The starting design is a 65-residue minibinder that lays two helices against a bacterial DNA-binding transcriptional regulator of the MarR family.

Target sequence: MTFSYDHNQSLGYLTGIASRLLSNLLATRLKAAGIEMTPEQWGAIIMLLNDGAMTQGQLGARLHLEKSSVSRLINGLEKRGWIERIKDRNDSRQKLVAPTPKALDTAEHCATLARAIHEEAQLGMNEHDKIASRSLLSRIIRNLEGASR

Starting design: SDESLSPAERARRRRERLKVYFKRLADKYLAEAANSIPGSTEHRKAVLAAEYYLEKLREVKALDQ

Backbone model:
């Protein structure tokens, strides 16, 4: 070996692969349940359901997506009836997106599928390790959010 | 479980869930509007969102007649 970077021990590789595997499984389970929603769309929908209406820019910042990616995500969500746009009659720059009643009706089923996947991913882990892993990942996220400022 | 509920009872429970959700968000944005500077962008957004959720709440309540 002519260099000493072990990708199998790298934070970037491990988190990237874990994220991709979680998303791929959720996509399969959503399709099997007849829910026309991608894992990325689910991430946006649950944030909107919990936090309420927000601008496209706010949603993009919360999801850490660049403008073109969040625009495509919003258009897909709207086309499938998961969100609707709220326009201010007096200021067209104040455009909010909000989840539809269809999204609220479907959310518990999606959450049930996601929770089952998380349990599968954590098979054999005790409760202390489950809590620690979420805590450590949250800490990593906060550090990276600070570096981006 | 849904297997023990009539269609009418399922519809009623759905309406109650929607009322709870819309009221929670309406109250959230009303509070944000009250705590923001009149005329600010933050105030305008909060008022717009509050009006939206209050209208949704009114629409669901109308289905109870």
């Amino acid at each position: 070996m002519t260099f000493s970077y072990d990708h199998n021990q790298s934070l970037g590789y491990l988190t990237g692969i874990a994220s991709r595997l979680l998303s791929n499984l959720l996509a399969t389970r959503l399709k099997a349940a007849g829910i026309e929603m991608t894992p990325e769309q689910w991430g946006a929908i649950i944030m909107l359901l919990n936090d309420g209406a927000m601008t496209q820019g706010q949603l993009g910042a919360r999801l850490h997506l660049e403008k073109s990616s969040v625009s495509r995500l919003i258009n897909g969500l709207e086309k499938r009836g998961w969100i609707e746009r709220i326009k201010d009659r007096n200021d067209s720059r104040q455009k909010l997106v909000a989840p539809t009643p269809k999204a609220l009706d479907t959310a518990e089923h999606c959450a049930t599928l996601a929770r089952a996947i998380h349990e599968e991913a954590q098979l054999g882990m005790n409760e202390h390790d489950k809590i620690a892993s979420r805590s450590l990942l949250s800490r990593i996220i906060r550090n990276l959010e600070g570096a981006s400022r | 479980s849904d297997e023990s509920l009539s269609p009418a009872e399922r519809a009623r429970r759905r309406r109650e869930r929607l009322k709870v959700y819309f009221k929670r968000l309406a109250d959230k944005y009303l509070a944000e509007a009250a705590n923001s500077i009149p005329g600010s962008t933050e105030h305008r957004k909060a008022v717009l969102a509050a009006e939206y959720y209050l209208e949704k709440l009114r629409e669901v309540k109308a289905l109870d007649q």

All structures and effects described here come from computation, and none has been measured in an experiment.

On binder helix 1, R14, L18 and Y21 cover a patch made of target L49, L104 and D105. Binder Y21, R24, K28 and Y29 hydrogen bond to the target backbone between L49 and A53, while binder L25 rests on target G52.

On helix 2, binder K45 lies against target T55 and Q94, and binder L48 and Y52 cover the strand surface formed by target I86, L96 and A98. Binder Y53 meets target A53. Binder R44 and K56 form salt bridges with target D91 and E84, respectively.

## Design 1: position 22

The edit is F to P at position 22, and it is predicted to be severely damaging. Binder F22 has no stable contact with the target, yet with proline there the binder cannot be placed with confidence. Proline lacks a backbone amide hydrogen and probably disrupts helix 1 between two interface residues, Y21 and R24.

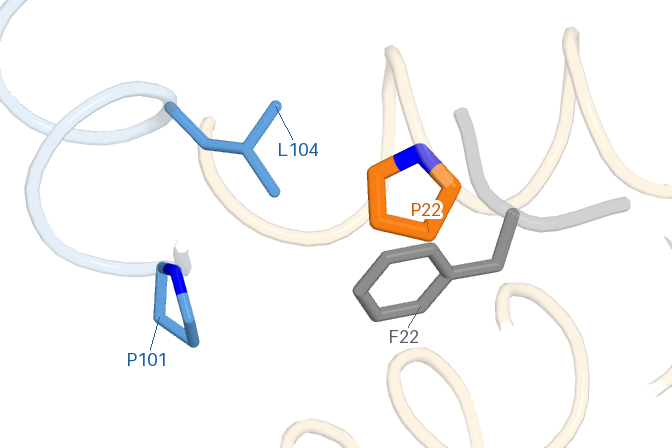
F to P at position 22, with the old side chain in gray, the new one in orange, and target P101 and L104 in blue. In every panel, a dashed line is a polar contact in that particular model; a bond that most other predictions lack is treated as absent in the text.

## Design 2: position 21

Y to H at position 21 is predicted to be tolerated, with no gain over the start. Histidine still lies against target L49 and L104 but loses tyrosine's hydrogen bond to the L49 backbone. Elsewhere, binder F22 settles onto target L104 and binder K45 leaves target Q94. Ring packing may matter more here than the hydrogen bond.

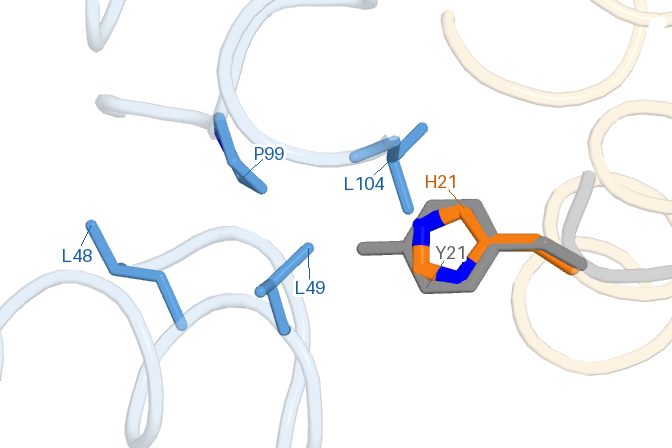
Y to H at position 21, beside target L48, L49, P99 and L104.

## Design 3: position 28

With K to R at position 28, the design performs about as well as the start in silico. Arginine keeps lysine's hydrogen bond to the backbone of target D51, adds one to that of N50, and both packs and forms a salt bridge with D51. These extra contacts bring no evident benefit, so lysine stays.

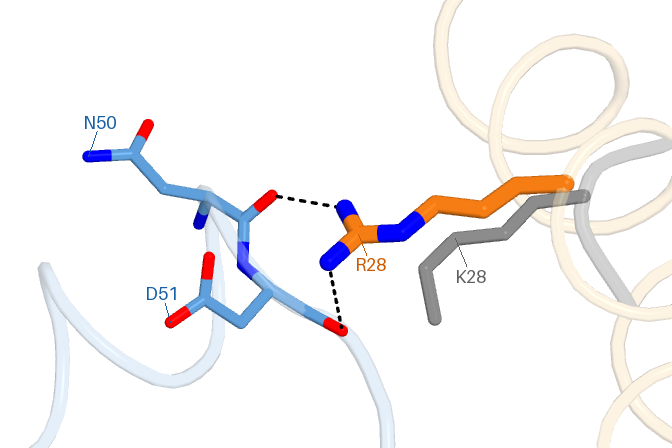
K to R at position 28, with target N50 and D51.

## Design 4: positions 14 and 18

R to E at position 14 and L to M at position 18 together are expected to leave affinity about unchanged. On helix 1, glutamate replaces a salt bridge to target D105 with a nearby like charge, while methionine takes over leucine's packing against target L104. Binder K45 also loses touch with target Q94. The salt bridge appears dispensable, although methionine could be masking a cost. Neither edit is kept.

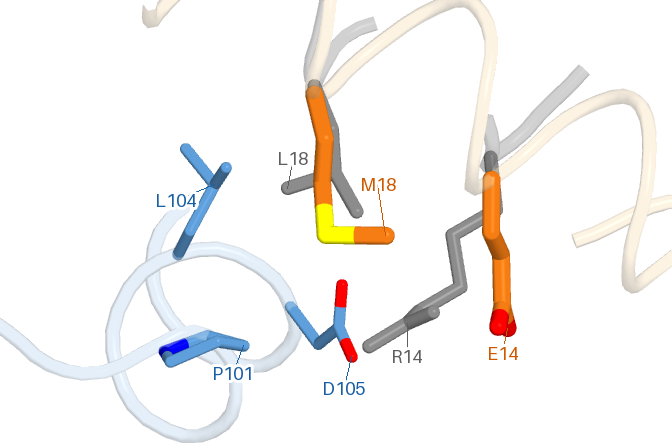
R to E at position 14 and L to M at position 18, near target P101, L104 and D105.

## Design 5: positions 48 and 52

L to F at position 48 and Y to G at position 52 make the design far less likely to bind, by the model. In the start, binder L48 fits against target I86, D88 and L96, while binder Y52 covers target I86 and A98 and hydrogen bonds to E84. The variant has no reliable binding arrangement. Glycine removes a large side chain and may loosen helix 2, and phenylalanine may crowd the strands, but the two effects cannot be separated.

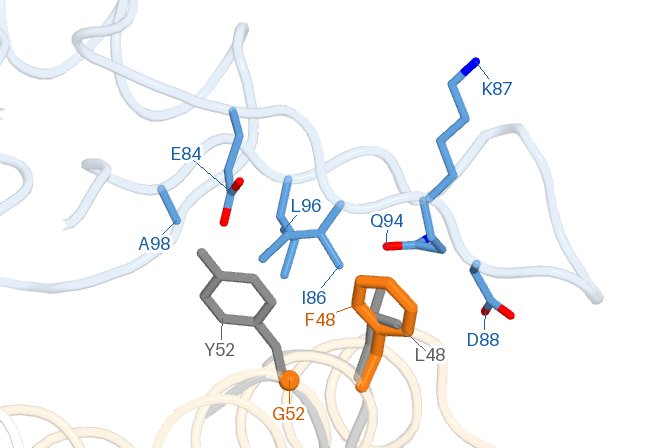
L to F at position 48 and Y to G at position 52, overlaid on the earlier design's pose near target E84, I86, D88, L96 and A98.

## Design 6: position 45

K to S at position 45 is expected neither to help nor to hurt. Lysine's long chain lies across target T55 and Q94, whereas the short serine hydrogen bonds to Q94. Binder F22 also gains contact with target L104. The gains and losses seem to balance, and the start remains the best design so far.

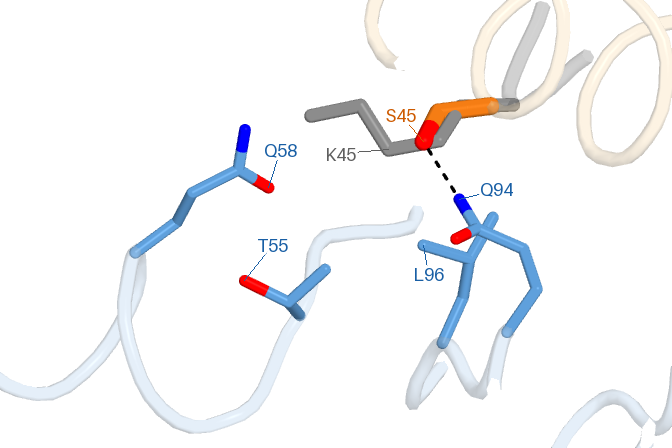
K to S at position 45, facing target T55, Q58, Q94 and L96.

## Design 7: positions 53 and 56

The design with Y to V at position 53 and K to W at position 56 underperforms by a wide margin in silico. Binder Y53 originally packs against target A53 and bonds to its backbone, and binder K56 pairs with target E84. After the edits, the placement of the binder is uncertain. Valine is short and tryptophan cannot form a salt bridge, so either could unseat this end of helix 2.

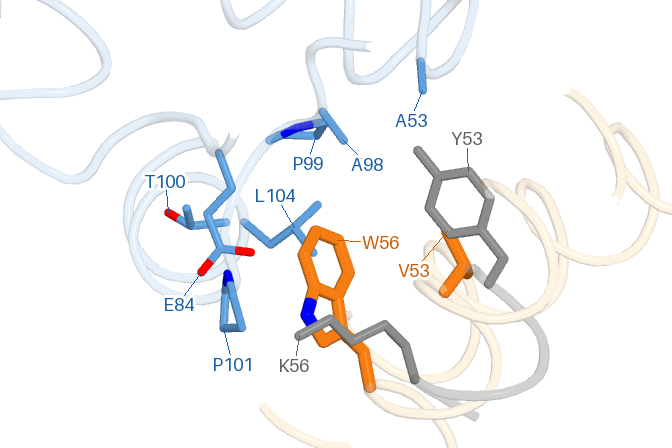
Y to V at position 53 and K to W at position 56, near target A53, E84 and A98.

## Design 8: positions 22 and 45

F to Y at position 22 and K to L at position 45 are together expected to enhance affinity greatly. Binder Y22 just grazes target P101, where phenylalanine had no lasting contact. Binder L45 keeps the packing against target T55 and trades Q94 for L96. Leucine favors helices and plausibly suits this hydrophobic neighbor better than lysine, though neither edit is tested alone. This becomes the best design so far, and both edits carry forward.

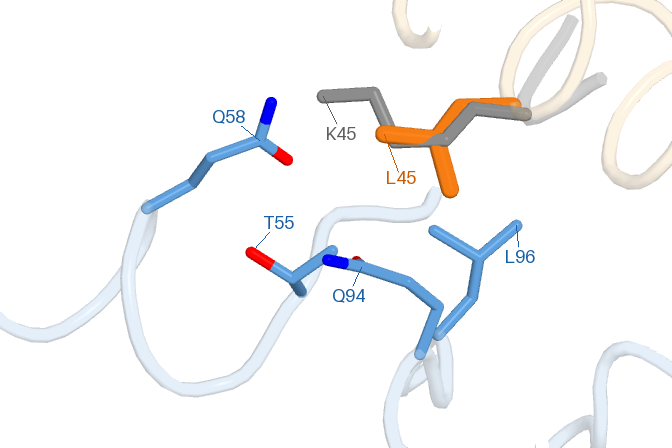
K to L at position 45, among target T55, Q58, Q94 and L96.

## Design 9: positions 22 and 24

Y to H at position 22 with R to E at position 24 is expected to hurt relative to design 8. Position 22 exchanges a faint contact with target P101 for an equally faint one with L104. At position 24, arginine's hydrogen bonds to the backbone of target L49 and N50 disappear. Glutamate cannot donate such bonds, which offers a likely explanation, but histidine may contribute too.

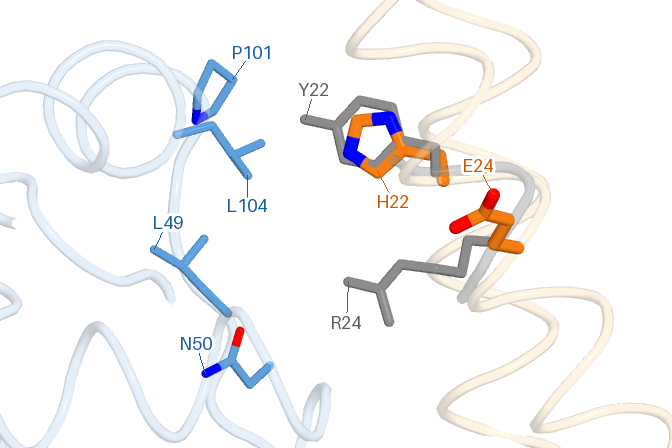
Y to H at position 22 and R to E at position 24, with target L49, N50, P101 and L104.

## Design 10: positions 21 and 25

Y to W at position 21 and L to T at position 25 are predicted to be damaging as a pair. Tryptophan preserves tyrosine's contacts with target L49 and L104, including the backbone bond, and also reaches P99. Threonine only skims target G52, on which leucine rested, and binder R24 loses its bond to target N50. Poorer cover of the glycine or a shift caused by the larger ring could outweigh the added contact.

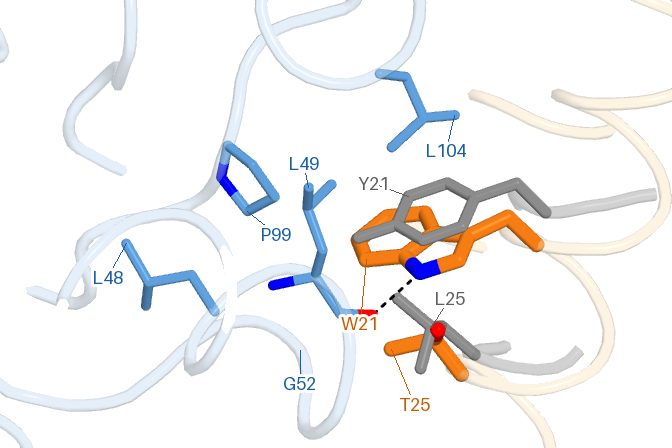
Y to W at position 21 and L to T at position 25, beside target L49, G52, P99 and L104.

## Design 11: position 21

Y to V at position 21 is expected to reduce affinity sharply. Valine loses both the packing and the hydrogen bond at target L49 and hardly reaches L104. Since histidine is tolerated here in the starting design, the position seems to need a ring large enough to span both target leucines.

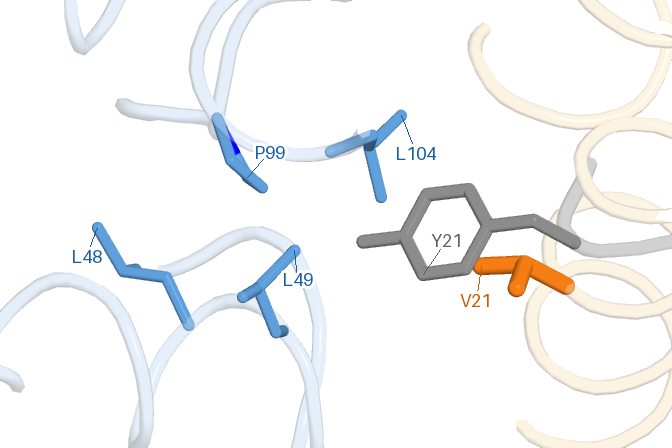
Y to V at position 21, with target L48, L49, P99 and L104.

## Design 12: positions 28 and 44

With K to H at position 28 and R to Y at position 44, the design underperforms design 8 in silico. Histidine fails to keep lysine's bond to the backbone of target D51. Binder R44, which pairs with target D88 in design 8, gives way to a tyrosine that hydrogen bonds to D88 and lies against D88 and Q94. The lost backbone bond, the lost salt bridge or both may be responsible.

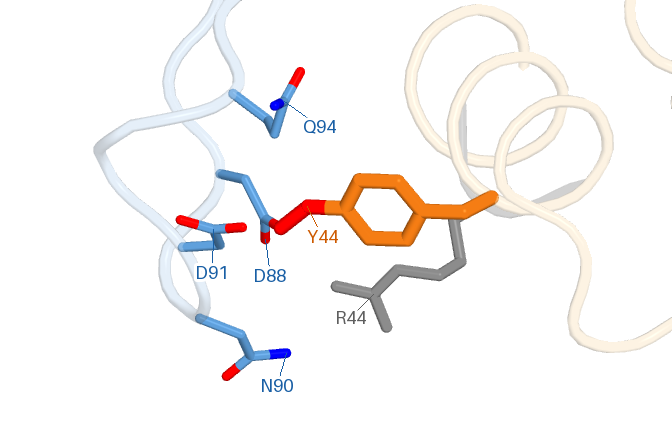
R to Y at position 44, near target D88, N90, D91 and Q94.

## Design 13: position 22

Y to A at position 22 leaves the design less likely to bind, by the model. Only a glancing contact with target P101 is lost, so the contacts do not readily explain the result. The large ring may support the binder's own structure, and Y22 stays.

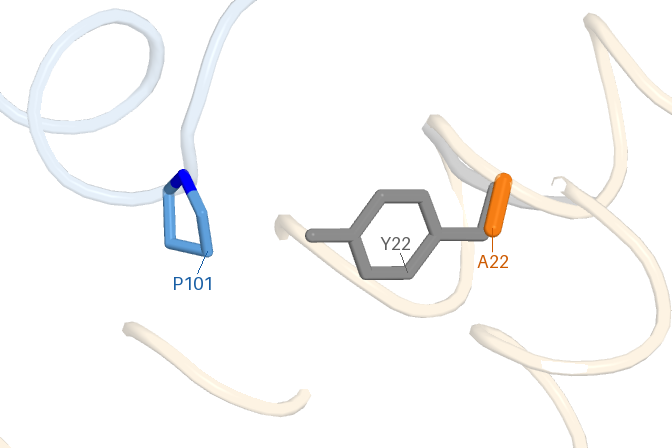
Y to A at position 22, next to target P101.

## Design 14: position 53

Y to F at position 53 is predicted to be neutral. Without the hydroxyl, the ring loses its bond to the backbone of target A53, but it still packs there and now meets A98. Backbone bonds from binder Y21 to target L49 and from binder Y29 to target D51 also drop out. The ring appears sufficient at position 53, and design 8 remains the best design so far.

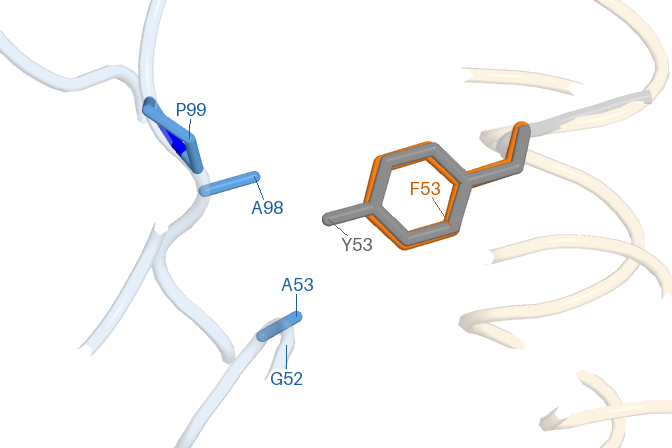
Y to F at position 53, against target G52, A53, A98 and P99.

## Design 15: position 18

L to Y at position 18 is predicted to be advantageous. Leucine touches only target L104, whereas tyrosine spreads across P101, L104 and D105 and hydrogen bonds to D105. A ring with a polar tip seems well matched to this partly hydrophobic, partly acidic stretch of target helix. Y18 joins Y22 and L45 in the best design so far.

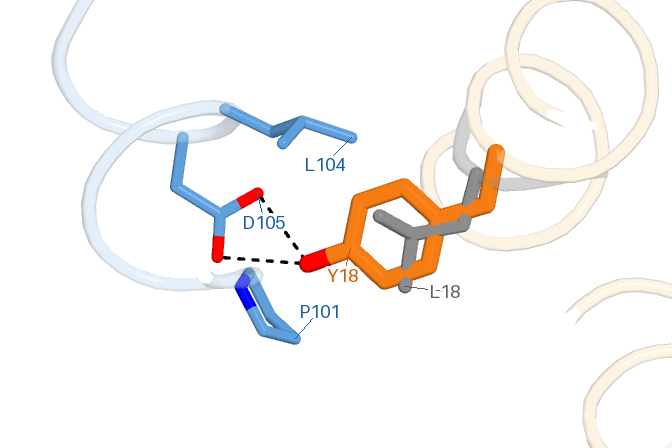
L to Y at position 18, facing target P101, L104 and D105.

## Design 16: position 41

T to N at position 41 leaves the design about as likely to bind as design 15, by the model. Threonine on helix 2 only brushes target Q94, while asparagine hydrogen bonds to it, and binder R44 gains a salt bridge with target D91. Such polar contacts may do little more than replace interactions with water. The edit is not kept.

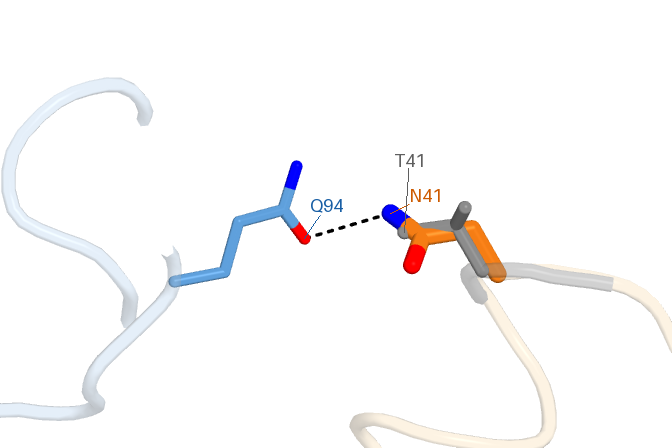
T to N at position 41, beside target Q94.

## Design 17: position 24

R to E at position 24, this time alone, is expected to reduce affinity. The bonds to the backbone of target L49 and N50 vanish again, and binder Y18 comes away from target P101. This supports the reading of design 9: the backbone carbonyls here appear to favor a long, positively charged donor over an acid.

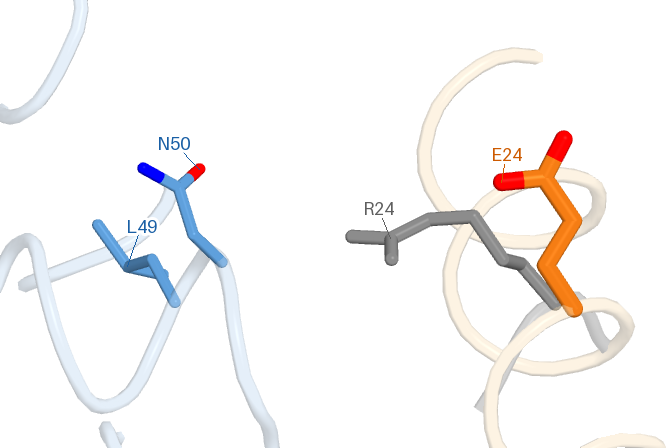
R to E at position 24, with target L49 and N50.

## Design 18: position 29

With Y to F at position 29, the design outperforms design 15 in silico. The ring still rests on target G52, but the hydrogen bonds to the backbone of D51 and A53 are gone. The contacts alone do not account for the gain. One possibility is that burying the hydroxyl costs more than its bonds return. F29 is carried forward in the best design so far.

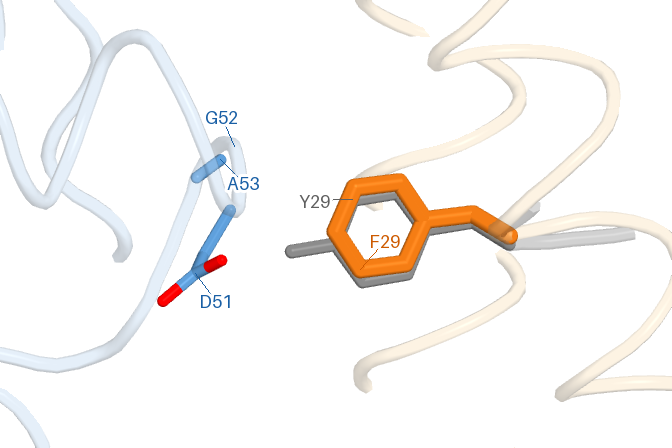
Y to F at position 29, over target D51, G52 and A53.

## Design 19: positions 14 and 28

R to N at position 14 and K to G at position 28 are together expected to hurt. Position 14 has only marginal contact with target D105 before and after. Glycine loses lysine's bond to the backbone of target D51, while binder Y18 leaves target P101 and binder R24 loses its bond to target L49. Glycine is the likelier cause, since it may also loosen helix 1, but its effect is not isolated.

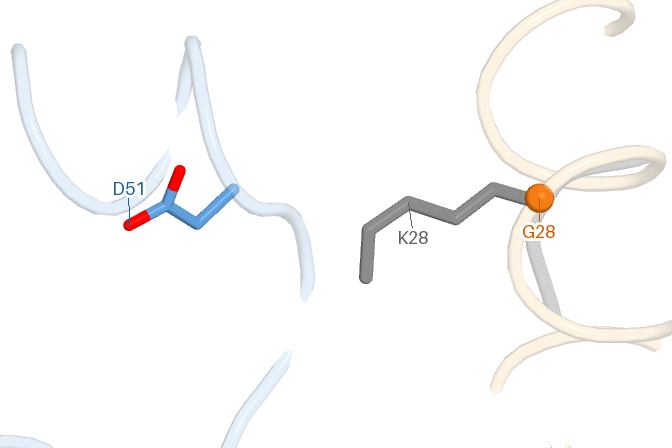
K to G at position 28, near target D51.

## The final design

Design 18 ranks highest overall and far outperforms the start in silico, with a confidently predicted interface. It carries L to Y at position 18, F to Y at position 22, Y to F at position 29 and K to L at position 45. In this complex, binder Y22 packs against target L104, and binder L45 holds its contact with target T55 but no longer with L96.

Final sequence: SDESLSPAERARRRRERYKVYYKRLADKFLAEAANSIPGSTEHRLAVLAAEYYLEKLREVKALDQ

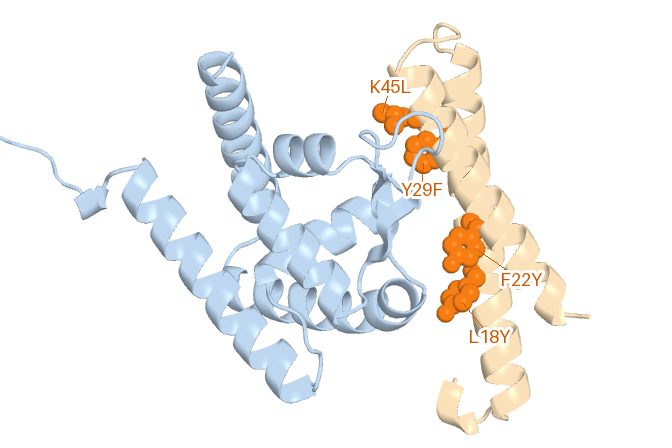
The whole final complex, with the target in pale blue, the binder in pale orange and the side chains that differ from the start as orange spheres.

## What this target wants from a binder

On binder helix 1, the predictions favor aromatic side chains around target L49, P101 and L104: tyrosine at 18, a ring at 21 that spans both leucines, and a large ring at 22. They favor long, positive donors toward the target backbone from L49 to D51, with arginine at 24 and probably lysine or arginine at 28. Target G52 is best covered by nonpolar side chains, with phenylalanine at 29 and, less certainly, leucine at 25.

On helix 2, the favored set is leucine at 45 and 48, aromatic rings at 52 and 53, and lysine at 56 opposite target E84. Most of that evidence comes from paired edits, so the individual roles are less sure.

The predictions argue against proline within helix 1, small side chains at 21 or 22, an acid at 24, and probably glycine at helical contact positions. Extra polar contacts at 28 and 41 bring no clear gain, so a proposed edit is better judged by its fit to the local surface than by the number of hydrogen bonds it adds.